# Nanobody mutations against a Streptomyces TetR family regulator

The target was a TetR family transcriptional regulator C-terminal domain-containing protein from Streptomyces.

Target sequence: MPSRQACAGETELRPAVGKSFHAFWDGVQASPGEQLAGYELVHYALRQAGMEKLARRQYRHYLDVHEDLVTDIAEQTGVRWTVPGPVLARCLNSVLDGLTMCWLIDRDTESNRAVLDLTGRHLETLAVSRADVLSA

Starting nanobody, numbered sequentially along the chain: QVQLQESGGGLVQAGGSLRLSCAASAANYFIYRMGWYRQAPGKERAAAAAARRSGRTYAADSVKGRFTISRDNAKNTVYLQMNSLKPEDTAVYYCAALLYYGILKDYWGQGTQVTVSS

All structures and binding outcomes described here were computed, and none was measured in an assay.

## Step 1: G102→D and I103→Y

In the nanobody's CDR3, G102 lay in marginal contact with target F24, V28, Q35 and Y62, while I103 rested against target E34 and Q35. Predicted binding was much weaker than for the starting design, which remained the reference. No reliable pose emerged. Aspartate may have been poorly accommodated near nonpolar side chains, or tyrosine may have been too bulky.

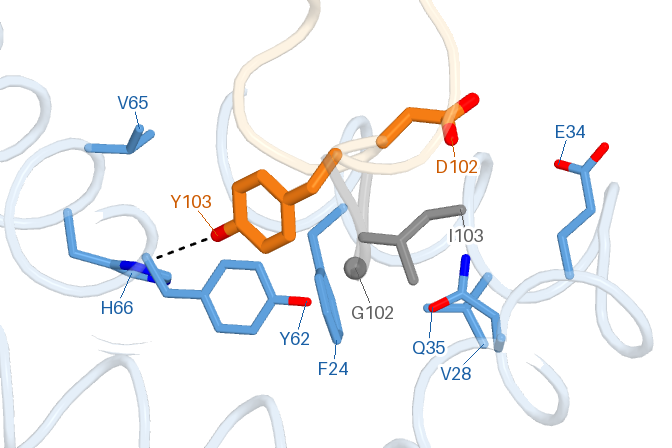
G102→D and I103→Y near target F24, V28, E34 and Q35, with old side chains gray, new ones orange and target residues blue. Only one of the repeated predictions is pictured each time, with dashes for its possible hydrogen bonds; the text goes by what most predictions agree on, which may be fewer bonds.

## Step 2: R33→I, Y101→M and I103→L

R33 in CDR1 only grazed target H61. In CDR3, Y101 contacted target G27 and S31 and hydrogen-bonded to E34 and, through a backbone bond, Q35. I103 lay against target E34 and Q35.

The modelled interface improved, and this variant became the reference. M101 retained only the backbone bond, suggesting that the tyrosine ring was dispensable. L103 additionally reached target Y62, I33 made no persistent contact, and binder Y29 settled against target A23. No single mutation could be credited.

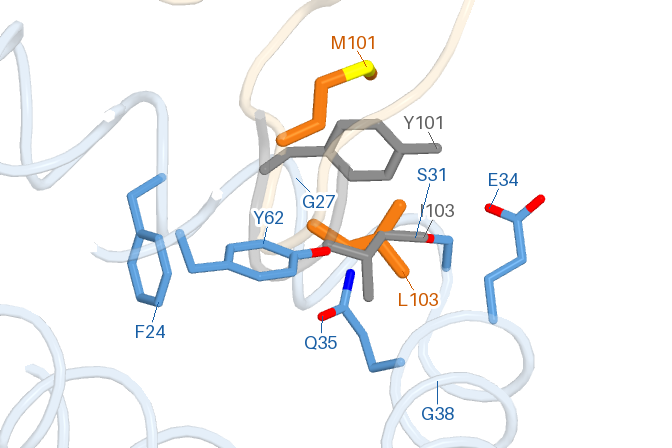
Y101→M and I103→L beside target G27, S31, E34, Q35 and Y62.

## Step 3: L103→I and L104→A

Binder L103 touched target E34, Q35 and Y62. Its neighbor L104 lay against target H61, Y62 and V65, with a backbone hydrogen bond to Y62. The pair was expected to reduce affinity sharply and was discarded.

The pose shifted: I103 moved to target G38 and Y39, A104 touched only Y62, and binder Y29 and F30 lost contacts, although Y100 gained target L69. Since the starting design had accommodated I103, loss of the leucine's nonpolar bulk at 104 was the likelier cause.

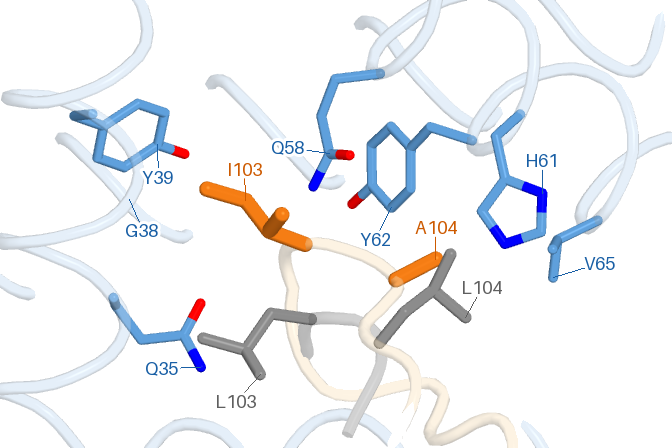
L103→I and L104→A among target G38, Y39, H61, Y62 and V65.

## Step 4: Y100→S, G102→V and L103→E

Y100 in CDR3 nestled against target F24, Y62, V65 and H66 and hydrogen-bonded to H66. G102 skimmed target F24, V28 and Q35, and L103 met E34, Q35 and Y62. The modelled interface deteriorated severely, so the reference stood. The variant could not be placed with confidence. Plausibly, serine vacated an aromatic patch, valine crowded the loop, or glutamate repelled target E34.

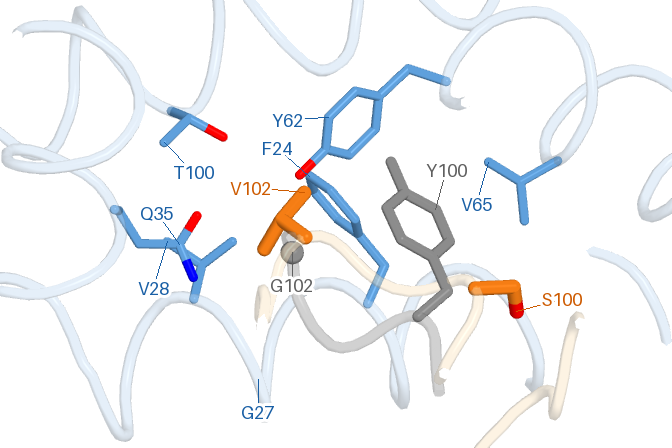
Y100→S and G102→V laid onto the reference pose near target F24, V28, Y62 and V65.

## Step 5: L99→I and L103→I

L99 in CDR3 had no lasting contact with the target, whereas L103 touched target E34, Q35 and Y62. Predicted binding was stronger, and both mutations were carried into a new reference. I99 likewise stayed off the target, I103 gave up Y62, and binder F30 lost target V65. These contacts did not explain the gain, though β-branched isoleucines might have favored a suitable loop shape.

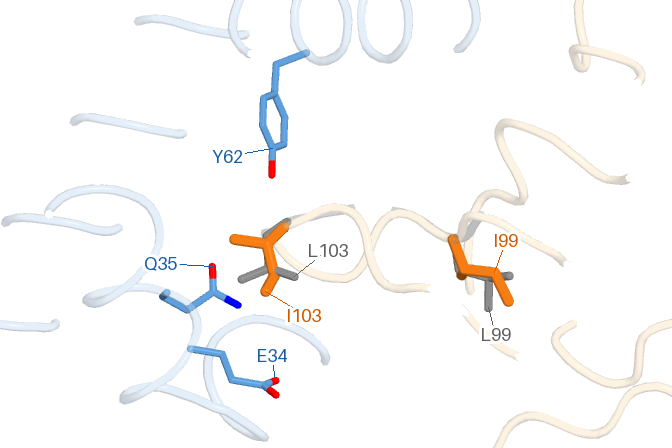
L99→I and L103→I with target E34, Q35 and Y62.

## Step 6: R53→K, S54→N and L104→E

In CDR2, R53 lay against target D72 and formed a salt bridge with it, while S54 brushed D68. Binder L104 covered target H61, Y62 and V65. A large loss of affinity was predicted, and the mutations were dropped. No dependable pose was found. Lysine preserved the charge at 53, so placing a carboxylate on the largely nonpolar surface under 104 seemed the more disruptive change.

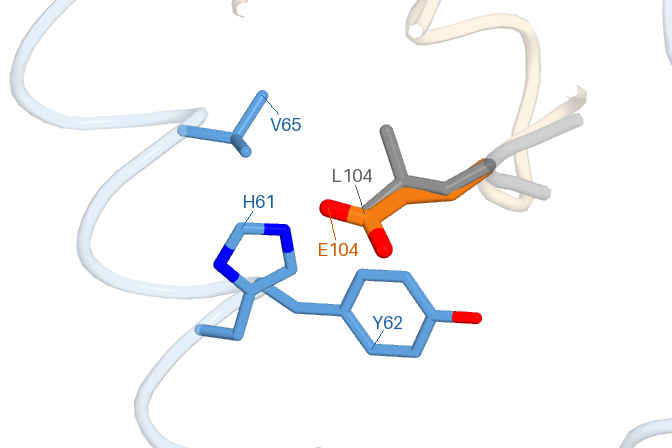
L104→E beside target H61, Y62 and V65.

## Step 7: Y32→Q and Y100→N

Y32 in CDR1 rested on target D64 and V65, and binder Y100 occupied the patch formed by target F24, Y62, V65 and H66. With both replaced, predicted binding was far weaker, and the reference was kept. The model gave no trustworthy placement. Amides can form hydrogen bonds, but probably could not replace the broad ring surfaces around target V65.

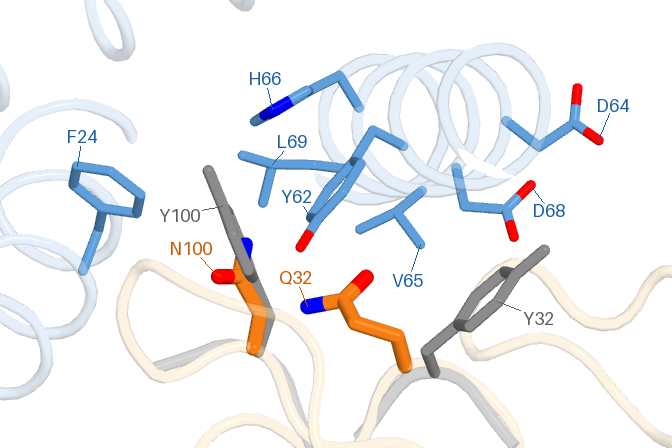
Y32→Q and Y100→N near target F24, Y62, D64, V65 and H66.

## Step 8: R53→Y, Y100→Q and I103→F

Binder R53 paired with target D72, Y100 hydrogen-bonded to H66 within its aromatic patch, and I103 contacted E34 and Q35. The modelled interface deteriorated greatly, and nothing was retained. The pose was unresolved. Losing the positive charge at 53 or the ring at 100 could have been responsible, as could the added bulk at 103.

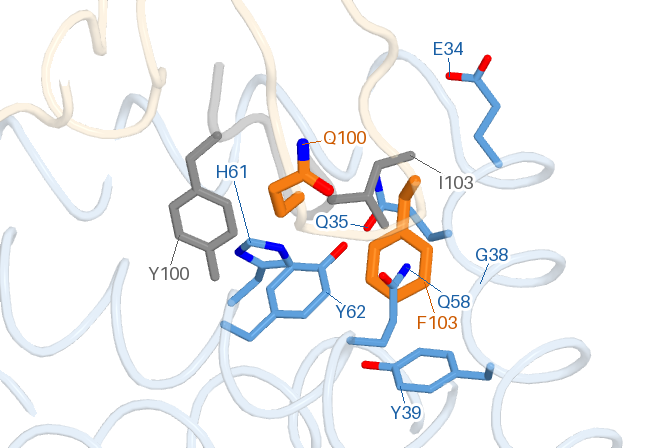
Y100→Q and I103→F superimposed on the reference pose near target E34, Q35, H61 and Y62.

## Step 9: Y29→F and G102→S

Y29 in CDR1 lay against target A23 and G27, and G102 lightly touched target F24, V28, Q35 and Y62. These mutations were expected to reduce affinity substantially and were set aside. Although chemically modest, they left no credible pose. Position 102 may have needed glycine's backbone freedom or lack of a side chain, but the lost hydroxyl at 29 could also have mattered.

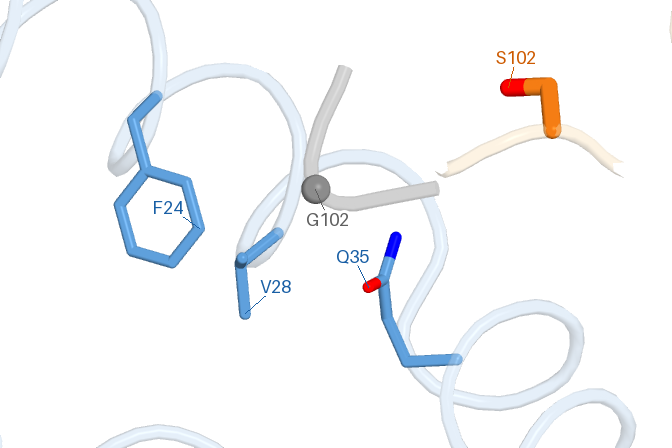
G102→S laid onto the reference pose beside target F24, V28 and Q35.

## Step 10: R52→G and K105→R

R52 in CDR2 leaned on target D64 and formed salt bridges with D64 and D68. K105 in CDR3 paired with target E34. Predicted binding became much weaker, leaving the reference unchanged. G52 made no sustained contact, whereas R105 preserved the E34 salt bridge and binder Y32 gained a hydrogen bond to target D64. Removing the cation from the aspartates was therefore the more probable cause.

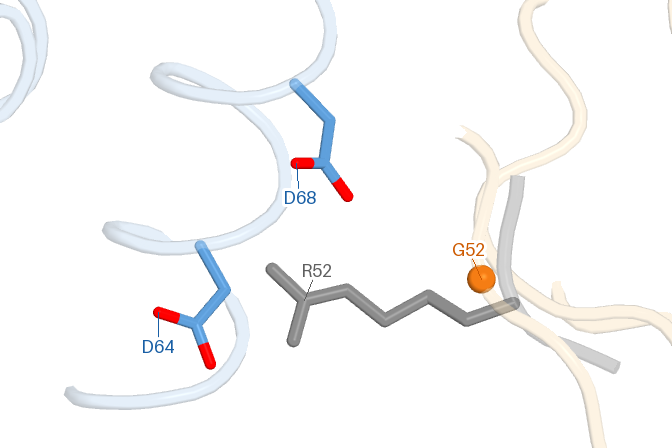
R52→G opposite target D64 and D68.

## Step 11: R52→K and I103→F

Binder R52 bridged target D64 and D68, and I103 sat against target E34 and Q35. The modelled interface deteriorated, though less than in the preceding step, and the variant was not adopted.

K52 kept the salt bridges but lost the packing against D64, while F103 additionally reached target S31. The backbone bond to target Q35 passed from binder M101 to G102, F30 regained target V65, and Y32 hydrogen-bonded to D64. Lysine thus appeared to supply the charge, with the loss perhaps arising from its poorer packing or from adjustment of CDR3.

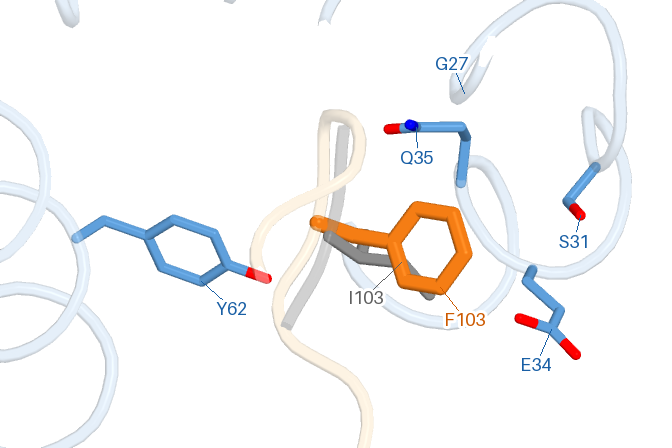
I103→F near target S31, E34, Q35 and Y62.

## Step 12: Y29→I and L104→F

Binder Y29 contacted target A23 and G27, while L104 met H61, Y62 and V65 and made a backbone bond to Y62. Affinity was expected to fall steeply, so neither mutation was kept. I29 no longer engaged the target. F104 touched the same residues as leucine but lacked the backbone bond, and binder F30 exchanged target D72 for V65. The larger ring may have displaced the loop, compounding the loss at 29.

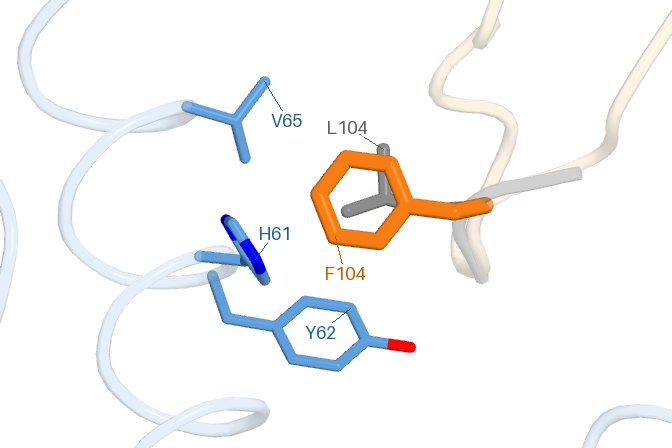
L104→F against target H61, Y62 and V65.

## Step 13: Y29→F and Y32→T

These CDR1 tyrosines lay on separate target helices, Y29 on A23 and G27, and Y32 on D64 and V65. Predicted binding was considerably weaker, and the reference held. F29 touched target A23 and D26 instead, while T32 retained only V65. Threonine was probably too short to cover the same surface, although Y29→F had also accompanied the decline in step 9.

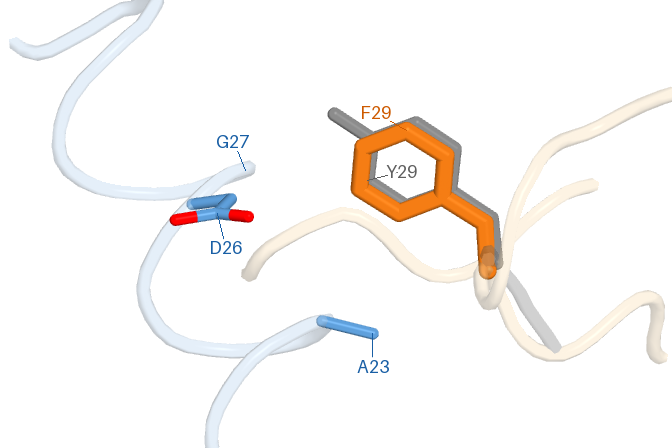
Y29→F beside target A23, D26 and G27.

## Step 14: S54→V, G102→R and K105→H

Binder S54 grazed target D68, G102 sat lightly by F24, V28, Q35 and Y62, and K105 formed a salt bridge with E34. The modelled interface deteriorated markedly, and the variant was rejected.

V54 contacted target D68 and T71, and R102 lay against F24, V28 and Q35 while forming a salt bridge with D97. However, H105 made only a hydrogen bond to target E34, binder L104 lost its backbone bond to Y62, and F30 traded target D72 for V65. The new contacts apparently failed to offset a disturbed CDR3 and the lost charge at 105.

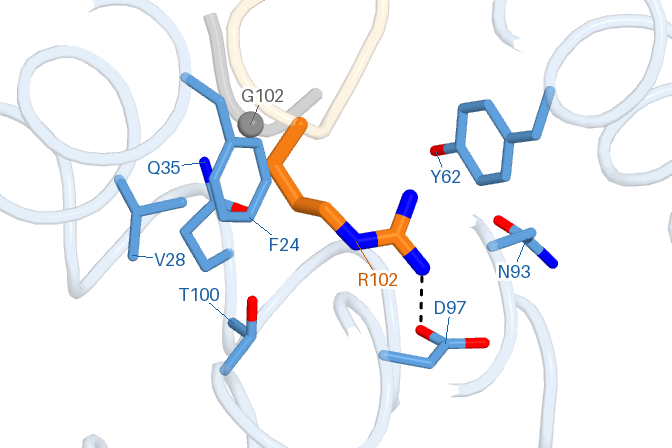
G102→R among target F24, V28, Q35 and D97.

## Step 15: I103→L and L104→H

Binder I103 adjoined target E34 and Q35, and L104 rested on H61, Y62 and V65. This combination was expected to reduce affinity greatly and was not carried forward. No convincing pose was obtained. Because L103 had been tolerated in step 2, the polar, rigid histidine at 104 was the likelier problem.

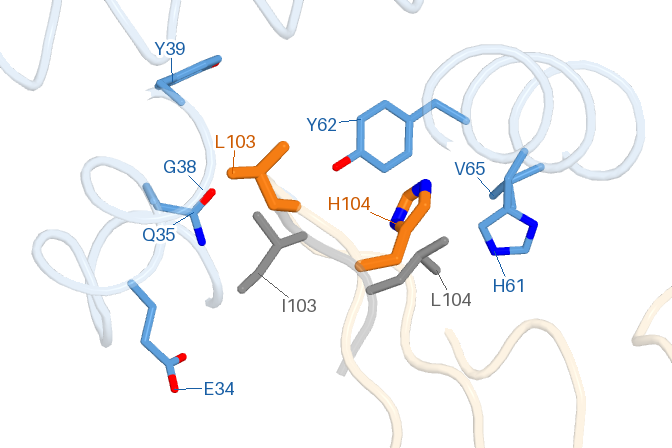
I103→L and L104→H near target E34, Q35, H61, Y62 and V65.

## Step 16: G102→M and L104→I

Binder G102 made glancing contact with target F24, V28, Q35 and Y62, and L104 fitted against H61, Y62 and V65. Far weaker binding was predicted, and the reference remained. The binder's position was uncertain. Both replacements were hydrophobic, suggesting a problem of shape: methionine added bulk where there had been none, and isoleucine branched closer to the backbone than leucine.

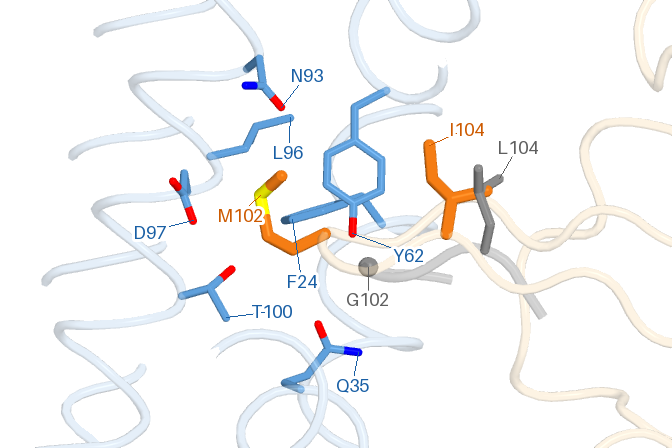
G102→M and L104→I near target F24, Q35, Y62 and L96.

## Step 17: Y100→F and I103→T

Binder Y100 combined ring contacts to target F24, Y62 and V65 with a hydrogen bond to H66, while I103 touched E34 and Q35. The modelled interface deteriorated sharply, and the pair was discarded. No pose could be assigned reliably. Phenylalanine lacked the hydroxyl that presumably engaged target H66, and threonine offered less nonpolar surface, so either could have contributed.

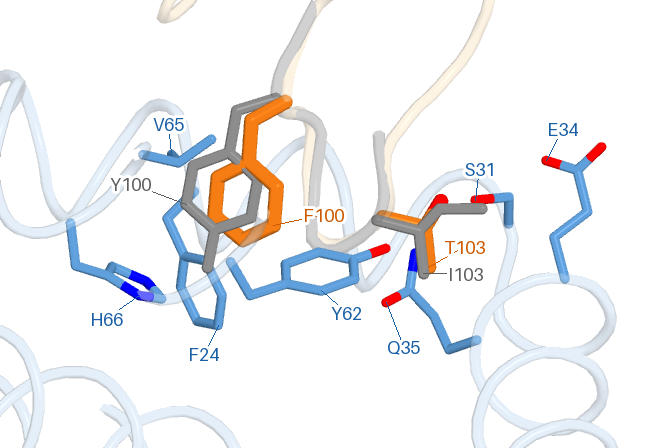
Y100→F and I103→T overlaid on the reference pose near target F24, E34, Q35 and H66.

## Step 18: R52→K, R53→Y and I103→N

Binder R52 paired with target D64 and D68, R53 paired with D72, and I103 lay along E34 and Q35. Predicted binding was again much weaker, and the reference was retained. The complex had no well-supported pose. Since K52 had maintained its salt bridges in step 11, the uncharged residue at 53 or the polar one at 103 more likely accounted for the added damage.

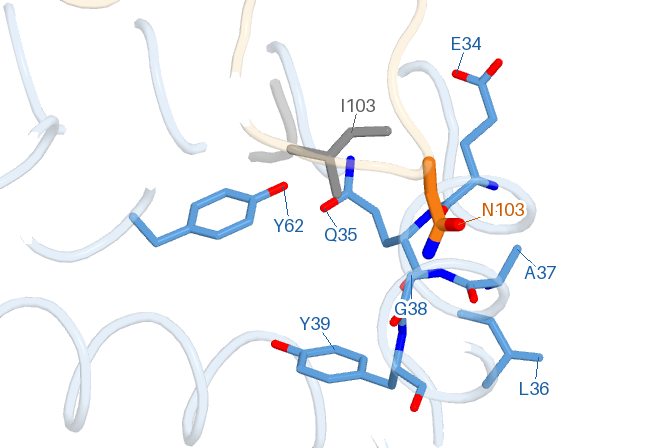
I103→N laid onto the reference pose near target E34, Q35, G38 and Y62.

## The resulting design

The best design came from step 5 and differed from the start by R33→I, L99→I and Y101→M. Its predicted binding was much stronger than the starting nanobody's, and its interface was modelled with moderate confidence.

Final nanobody: QVQLQESGGGLVQAGGSLRLSCAASAANYFIYIMGWYRQAPGKERAAAAAARRSGRTYAADSVKGRFTISRDNAKNTVYLQMNSLKPEDTAVYYCAALIYMGILKDYWGQGTQVTVSS

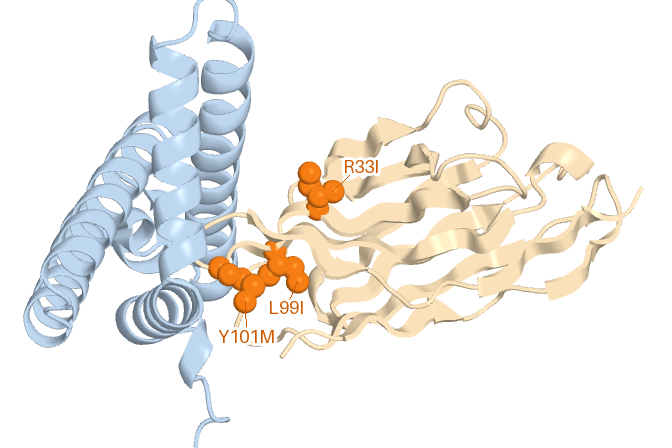
The whole final complex, with the target pale blue, the binder pale orange and side chains differing from the start as orange spheres.

## What the predictions favored

Because mutations were always combined, preferences at individual positions remained inferences. The predictions favored a CDR3 with tyrosine at 100, covering target F24, Y62 and V65 and hydrogen-bonding to H66, and leucine at 104, fitting H61, Y62 and V65. Glycine was preferred at binder position 102, methionine was accommodated at 101, and isoleucine or leucine suited 103 beside target E34 and Q35. Isoleucines at binder positions 33 and 99 accompanied the gains without steadily touching the target.

Around this core, the acidic target surface favored cations: binder R52 for D64 and D68, R53 for D72, and K105 for E34. CDR1 contributed aromatic surfaces, with Y29 on target A23 and G27, Y32 on D64 and V65, and the unmutated F30 on D68, L69 and D72.

The predictions argued against any side chain at binder position 102, even conservative replacement of Y100 or L104, polar or aromatic residues at 103, replacement of the CDR1 tyrosines, and removal of the positive charges facing the target's carboxylates.